# Editing an antibody against a Neisseria phage associated protein

A glutamine stands out at this site on the target, a phage associated protein from Neisseria. It sits in a loop and hydrogen-bonds to the light-chain backbone of the starting antibody Fv.

Target: MSESAKHITGILIEFEDEATGVPSSFHSVTGLSFDYTYRYYTVTLGSWYNKAAFEKGRSPVGSVQLQLSEAPPRNVDVIDWVLQQVVSQQGGDNRFSGAELVYAE

Starting design: VH: EVQLVQSGAEVKKPGSSVKVSCKASGGSFSSLTLSWVRQAPGQGLEWMGGITRLLDKTNYAQKFQGRVTITADESTSTAYMELSSLRSEDTAVYYCARIQMSTGQLHSWGQGTLVTVSS VL: NFMLTQPHSVSESPGKTVTISCTRSSGSIGNSVIYWYQQRPGSAPTTVIYRGDQRPSGVPDRFSGSIDSSSNSASLTISGLKTEDEADYYCQSKDITTSIRVFGGGTKLTVL

The predicted pose of the binder on its target:
């Protein structure tokens, strides 16, 4: 597998849960739901304390659902595309906009 | 509150190298994400590259690829930018700036380091 | 490789509105996240807009940002201009894939 084929494992951005104060810095896809009839395209992101907690298989400390404006193209890796969309969407209350993409080693 | 203190002004001859330091205090160096930005006299801002400590990753603008090296020394909480093969066009104020991870903005800036390249 | 083109200068009277454009020369502006910085003479830049349209704490709501995909551009709009708004303004893009950043050429705003 070439270097250019590395996949995105998650995104790096720091925030703190407003209700509990629990910090998280690493976020990854835990669920996808694409309803083509009603055009609902939903990504669920789990949040981990940090990347190491994710890599050790620990439970996420939080979760959030986001709506995507379109379905993924047919010839792309769906997780890669979804995470790119999440970090690229501007204009609104997307807290993940501008977050760092984390690639697999 | 993270404070960034840079090394002092330097005068360099063409063809030499310069290494500017950026010492972080008042925060966690291990999670620090920094950019280096320069500004020639009377000119605009130019992004050179950056380092993301949590990922052990550096990124460079294509213009500077091969001439710039960004490193960090955790034991001294100091990041470095080294620019080689200096030319008179490299005369500028060099800034380090901390990226605020929650927004992605260049939020805290060092005081700047004037590097003058003259024969 | 692309450039972000801004007007070299703009001017307008106190109380009026100015818009500073930032046009990407190649590739889609939607492939990046846009920031705006204000720089006064002798000072380091400060952020006035992040993520295309968000204001940091302390930035007045008369500063606003927008993205126009059809013109491949971003805009900074300053309403109710005040003399303290005189500064250089830079747009910056951050590539979503590579995290490489590019500054626009900068715009000198004069308030007459």

All structures here are models, and every effect on binding is estimated from them, with no experimental test. Residues are numbered sequentially along each chain, not by an antibody scheme.

## 1. Heavy-chain Leu55→Ser

What happens when serine replaces this CDR-H2 leucine, which rests against target Leu12 and Val102? The mutant is a far poorer predicted binder than the start, which remains the running best. It has no reliable bound model, but a small polar side chain probably leaves these hydrophobic strand residues uncovered.

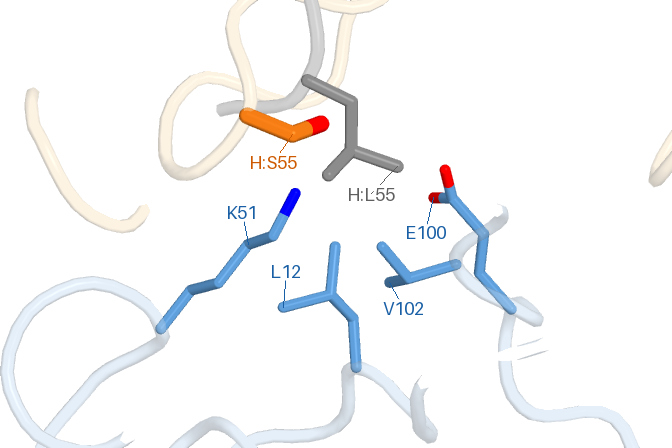
Heavy-chain Leu55→Ser, with the old side chain gray, the new one orange, and target Leu12, Lys51, Glu100 and Val102 blue. Only one of the repeated predictions is pictured each time, with dashes for its possible hydrogen bonds; the discussion ignores those that don't recur across predictions.

## 2. Light-chain Gly52→Asn and Asp53→Asn

In CDR-L2, the Gly52 backbone hydrogen-bonds to target Gln90, and Asp53 lies against target Gly91. How does asparagine fare at both positions? Predicted affinity is much lower, and the pair is dropped. The mutant cannot be placed with confidence. A side chain in place of glycine may crowd the target loop, though the lost charge could also matter.

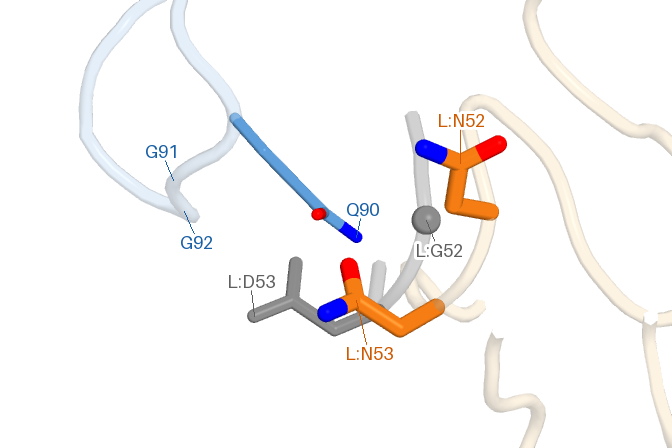
Light-chain Gly52→Asn and Asp53→Asn beside target Gln90, Gly91 and Gly92.

## 3. Heavy-chain Ser31→Lys and Ser102→Trp

Ser31 in CDR-H1 grazes target Glu14, while Ser102 in CDR-H3 brushes target Ile13, Glu14 and Arg95. What do larger side chains do here? Together they are expected to hurt binding badly, and neither is kept. No dependable complex emerges. Tryptophan may be too bulky, but its effect cannot be separated from the lysine's.

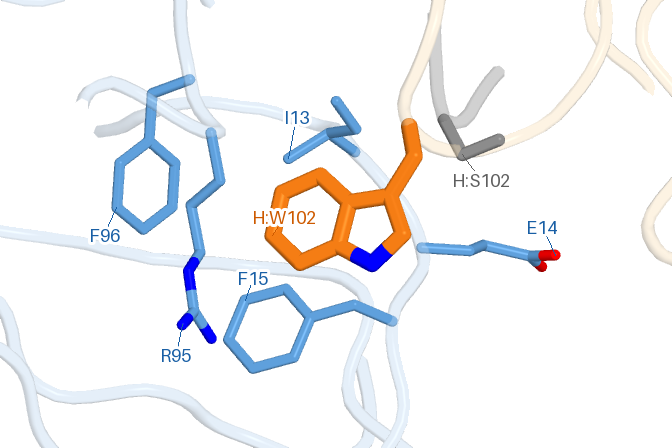
Heavy-chain Ser102→Trp near target Ile13, Glu14, Phe15, Arg95 and Phe96.

## 4. Light-chain Ile96→His

Ile96 in CDR-L3 leans on Gln84, Val87 and Ser88 of a target helix. How does histidine compare? The modelled interface deteriorates sharply, so isoleucine stays. The new contacts are uncertain, but a flat, polar ring plausibly fits this surface less well than a branched hydrocarbon.

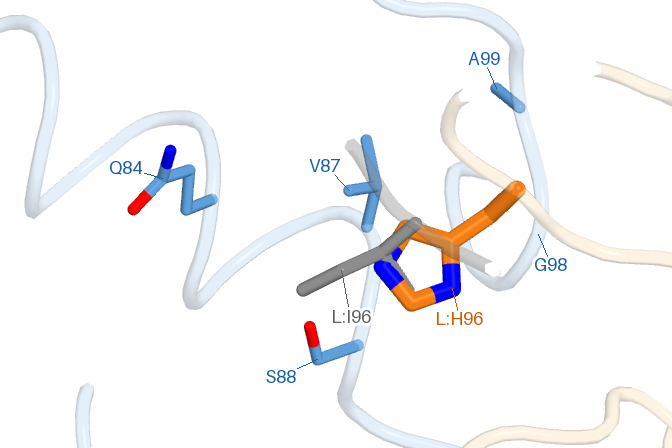
Light-chain Ile96→His with target Gln84, Val87 and Ser88.

## 5. Light-chain Gln54→Asn

Gln54 in CDR-L2 hydrogen-bonds to the backbone of target Gly92. What follows from shortening it by one carbon? The mutant is a poorer predicted binder and is set aside. Its position on the target is unresolved, so it is only a guess that the shorter amide fails to reach the loop.

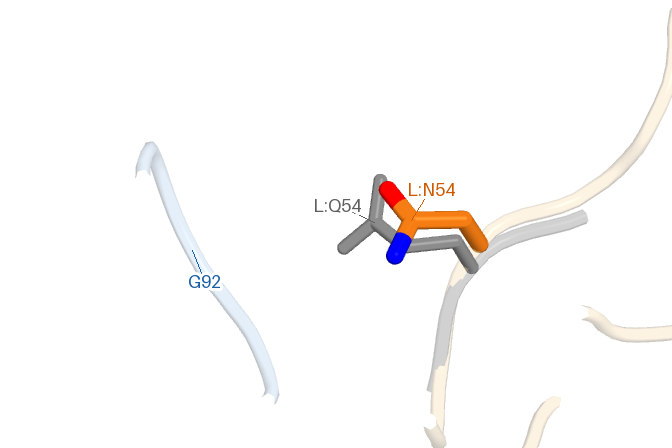
Light-chain Gln54→Asn next to target Gly92.

## 6. Light-chain Ser99→Lys

Ser99 in CDR-L3 hydrogen-bonds to target Glu100. What does a positive charge do beside this acid? Predicted affinity is far lower, and serine is retained. There is no trustworthy bound structure to inspect. Light-chain Lys94 already forms a salt bridge with that glutamate, so another lysine may bring crowding and repulsion while sacrificing the serine's bond.

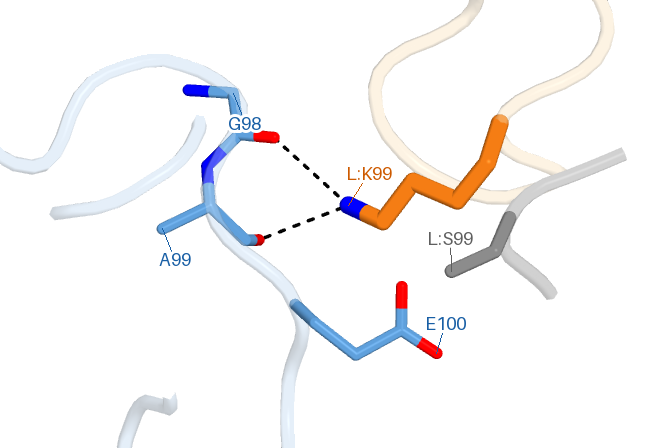
Light-chain Ser99→Lys with target Gly98, Ala99 and Glu100.

## 7. Light-chain Val33→Ile

Val33 in CDR-L1 nestles against target Gln90 and Gly98. Does an extra carbon matter? Predicted binding is about the same, and the running best keeps valine. Isoleucine touches the same residues, while light-chain Ile96 loses contact with target Val87. The added bulk seems tolerated without offering anything new.

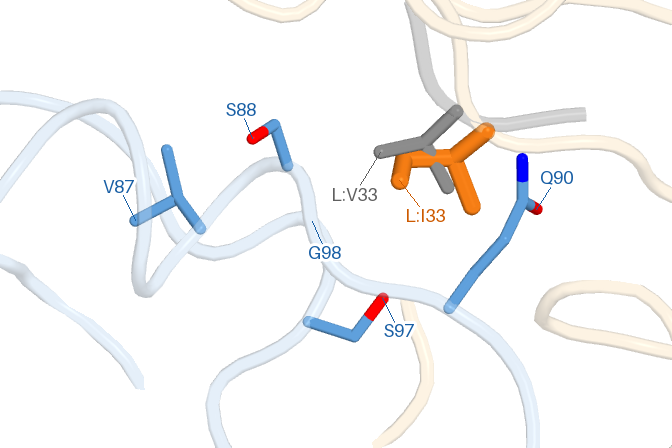
Light-chain Val33→Ile among target Val87, Ser88, Gln90, Ser97 and Gly98.

## 8. Light-chain Ile34→Tyr

Ile34 in CDR-L1 hydrogen-bonds to target Gln90 through its backbone. What if its side chain becomes tyrosine? The edit is expected to hurt greatly and is discarded. No convincing bound arrangement is found. The large ring might displace the antibody loop, since even a backbone bond depends on the side chains that hold it in place.

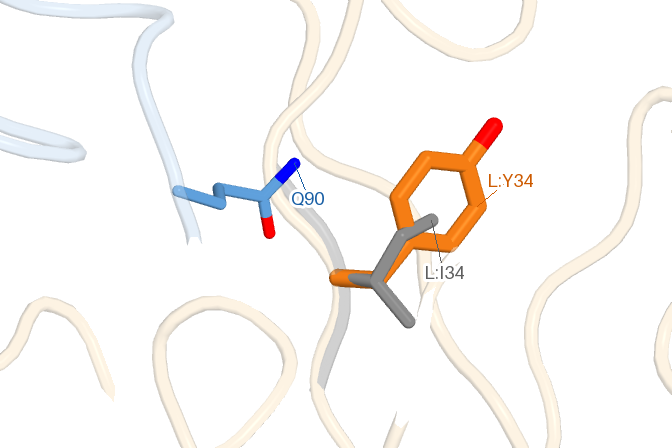
Light-chain Ile34→Tyr, laid onto the earlier design's pose, with target Gln90.

## 9. Light-chain Arg51→Ala

Arg51 in CDR-L2 lies against target Arg95 and Ser97 and hydrogen-bonds to the former's backbone. What comes of trimming it to alanine? The modelled interface improves, and this mutant becomes the running best. Alanine only skims target Gln90, Gly91 and Ser97. Elsewhere, heavy-chain Met101 gains a backbone-to-backbone hydrogen bond with target Glu14, and light-chain Gln54 loses its bond to target Gly92. Removing a bulky positive group beside a target arginine may let the antibody settle more comfortably.

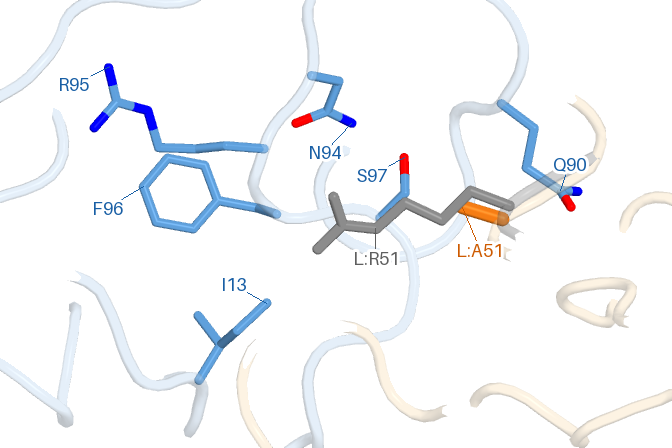
Light-chain Arg51→Ala near target Gln90, Arg95 and Ser97.

## 10. Light-chain Ser32→Gly

The backbone of Ser32 in CDR-L1 hydrogen-bonds to target Gln90. Does removing the side chain change anything? Predicted affinity is essentially unchanged, and the edit is not adopted. Glycine keeps the bond, although light-chain Ile96 slips off target Val87. The serine hydroxyl appears to contribute little.

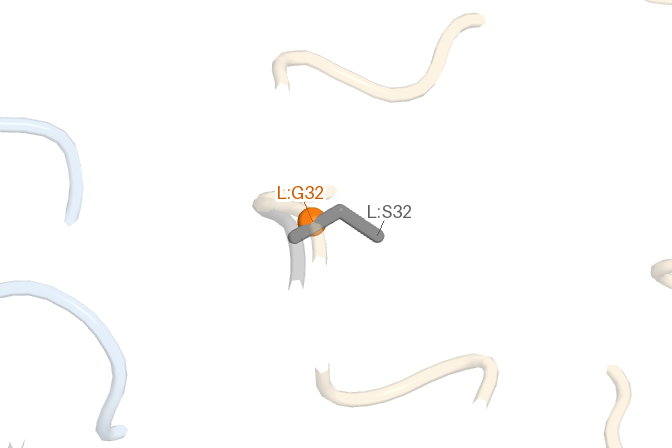
Light-chain Ser32→Gly, with no target residue close enough to be drawn.

## 11. Heavy-chain Thr52→Ile

Thr52 in CDR-H2 has no consistent contact with the target. What does isoleucine do in its place? The mutant is a better predicted binder and takes over as the running best. Ile52 rests against target Glu100, while light-chain Thr97 loses its backbone hydrogen bond to target Tyr103. The gain may come from covering the glutamate's carbon stem, a nonpolar surface on a charged residue.

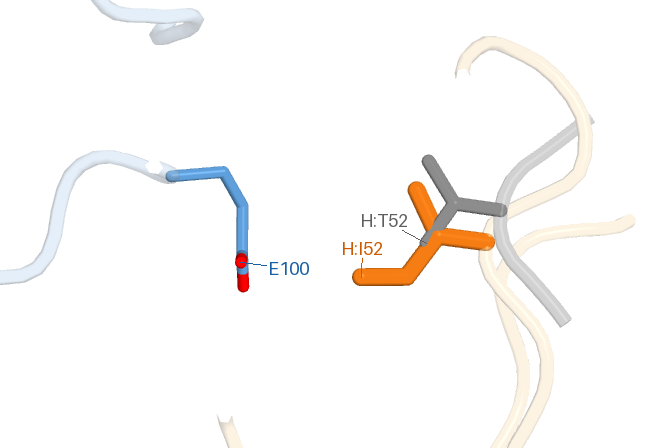
Heavy-chain Thr52→Ile beside target Glu100.

## 12. Heavy-chain Phe29→Tyr and Lys57→Ile

Phe29 in CDR-H1 makes no lasting target contact, and Lys57 in CDR-H2 just reaches target Glu100. How do tyrosine and isoleucine fare together? The modelled interface deteriorates severely, and both are left behind. The binding geometry is uncertain. Losing a positive charge near the glutamate could be responsible, or the new hydroxyl could disturb CDR-H1.

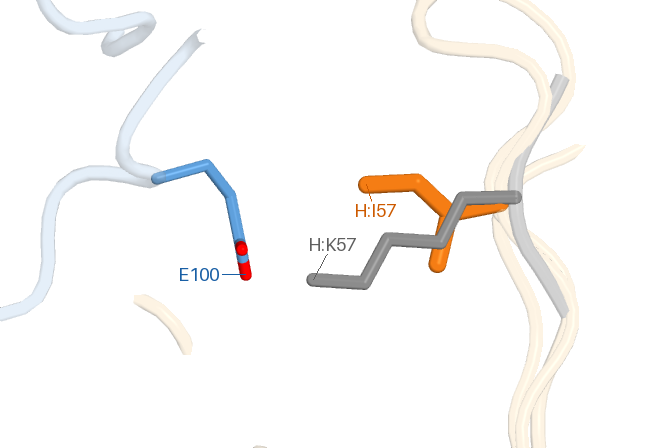
Heavy-chain Lys57→Ile, laid onto the earlier design's pose, with target Glu100.

## 13. Light-chain Asp95→Glu and Thr97→Ile

In CDR-L3, Asp95 has no stable target partner, and Thr97 now only brushes target Gln84, Leu101 and Tyr103. What do a longer acid and a hydrophobic side chain bring? The pair is expected to help, and both join the running best. Light-chain Glu95 also lacks a steady partner, but Ile97 presses against target Gln84 and regains the backbone hydrogen bond to target Tyr103. Better seating of this loop is a plausible reason, though neither edit is tested alone.

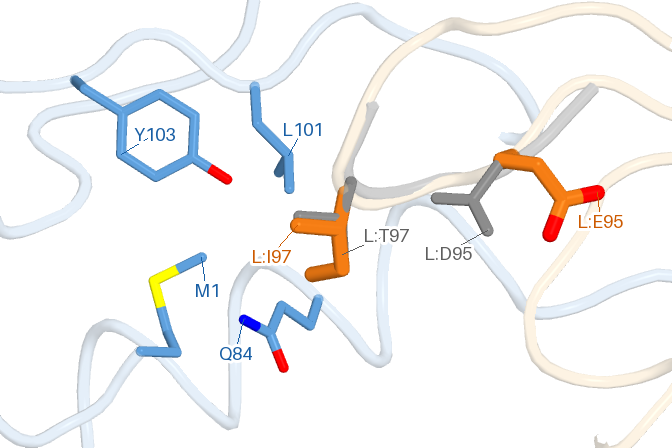
Light-chain Asp95→Glu and Thr97→Ile with target Met1, Gln84, Leu101 and Tyr103.

## 14. Light-chain Val33→Leu

Val33 in CDR-L1 still sits against target Gln90 and Gly98. How does leucine compare? Predicted affinity is much lower, so valine remains. The mutant finds no well-defined position on the target. Since isoleucine was tolerated in an earlier background, shape probably matters more than size: valine and isoleucine branch at the first side-chain carbon, whereas leucine branches farther out.

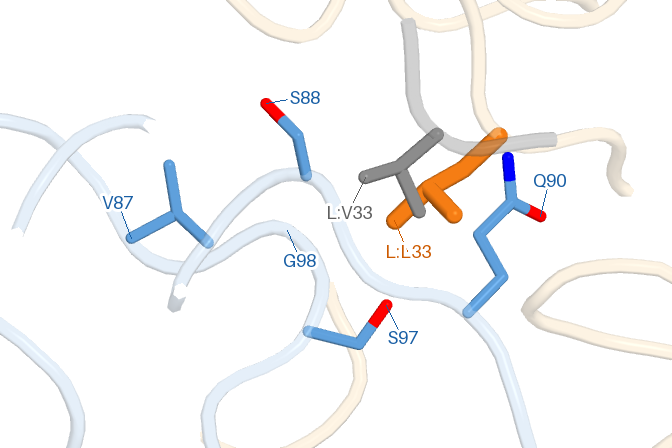
Light-chain Val33→Leu among target Val87, Ser88, Gln90, Ser97 and Gly98.

## 15. Light-chain Ala51→Arg

Ala51 in CDR-L2 makes only glancing contact with target Gln90, Gly91 and Ser97. What if arginine returns now that other loops have changed? The mutant is a poorer predicted binder, and alanine stays. Arginine recovers its contacts with target Arg95 and Ser97, including the hydrogen bond. These apparently do not repay the cost of its bulk or charge.

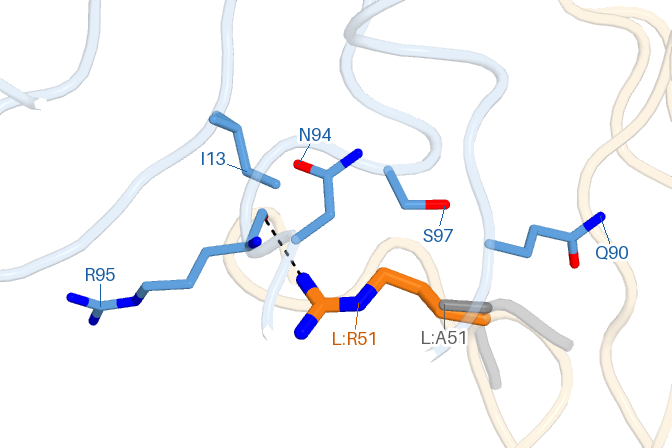
Light-chain Ala51→Arg near target Gln90, Arg95 and Ser97.

## 16. Heavy-chain Ser102→Lys

Ser102 in CDR-H3 lightly touches target Ile13 and Glu14. What does lysine do here? Predicted binding hardly changes, and the running best stands. Lysine grazes the same residues and target Arg95, while light-chain Asp53 and Gln54 gain hydrogen bonds to the backbone of target Gly92, with no evident net benefit. Any attraction to the target's glutamate may be offset by its nearby arginine.

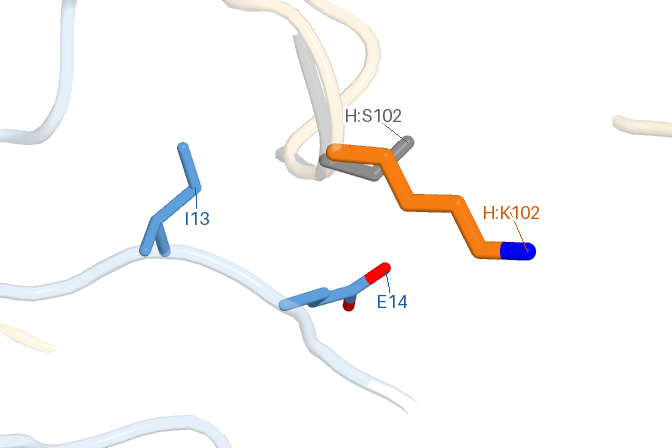
Heavy-chain Ser102→Lys beside target Ile13 and Glu14.

## The overall best design

Mutant 13 is the overall best, carrying heavy-chain Thr52→Ile and light-chain Arg51→Ala, Asp95→Glu and Thr97→Ile. It is a far better predicted binder than the start, although its interface is modelled with only moderate confidence.

Final design: VH: EVQLVQSGAEVKKPGSSVKVSCKASGGSFSSLTLSWVRQAPGQGLEWMGGIIRLLDKTNYAQKFQGRVTITADESTSTAYMELSSLRSEDTAVYYCARIQMSTGQLHSWGQGTLVTVSS VL: NFMLTQPHSVSESPGKTVTISCTRSSGSIGNSVIYWYQQRPGSAPTTVIYAGDQRPSGVPDRFSGSIDSSSNSASLTISGLKTEDEADYYCQSKEIITSIRVFGGGTKLTVL

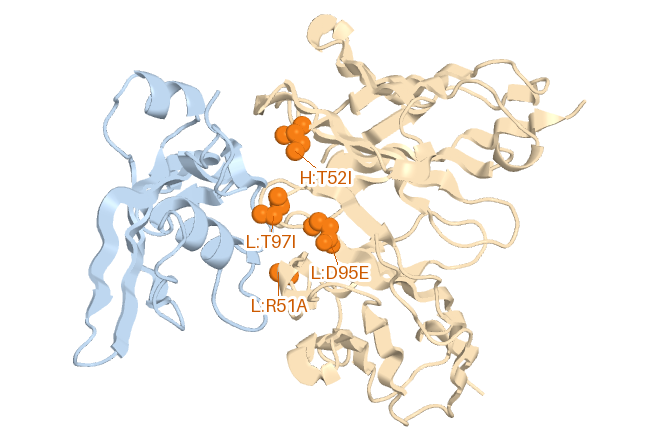
The whole final complex, with the target pale blue, the binder pale orange, and side chains that differ from the start as orange spheres.

## What this target wants from a binder

Around target Gln90, the predictions favor backbone hydrogen bonds from light-chain positions 32, 34 and 52, supported by compact side chains. In the light chain, that means serine or glycine at 32, valine or isoleucine at 33, isoleucine at 34 and alanine at 51, with Gly52, Asp53 and Gln54 left alone.

Along the strands and helix, they favor aliphatic packing. Heavy-chain Leu54, Leu55 and Met101 cover target Leu12, with Leu55 also reaching target Lys51 and Val102. Light-chain Ile96 meets target Val87, Ser88 and Leu101, and light-chain Ile97 meets target Gln84 and Tyr103. Target Glu100 takes mixed partners: a salt bridge from light-chain Lys94, a hydrogen bond from light-chain Ser99 and packing from heavy-chain Ile52.

The predictions disfavor serine at heavy-chain 55 and, in the light chain, leucine at 33, tyrosine at 34, arginine at 51, asparagine at 54, histidine at 96 and lysine at 99. The edits in mutants 2, 3 and 12 are disfavored as pairs, with their individual effects unknown. At this site, a side chain's fit appears to be a better guide to predicted binding than an added contact or a nearby opposite charge.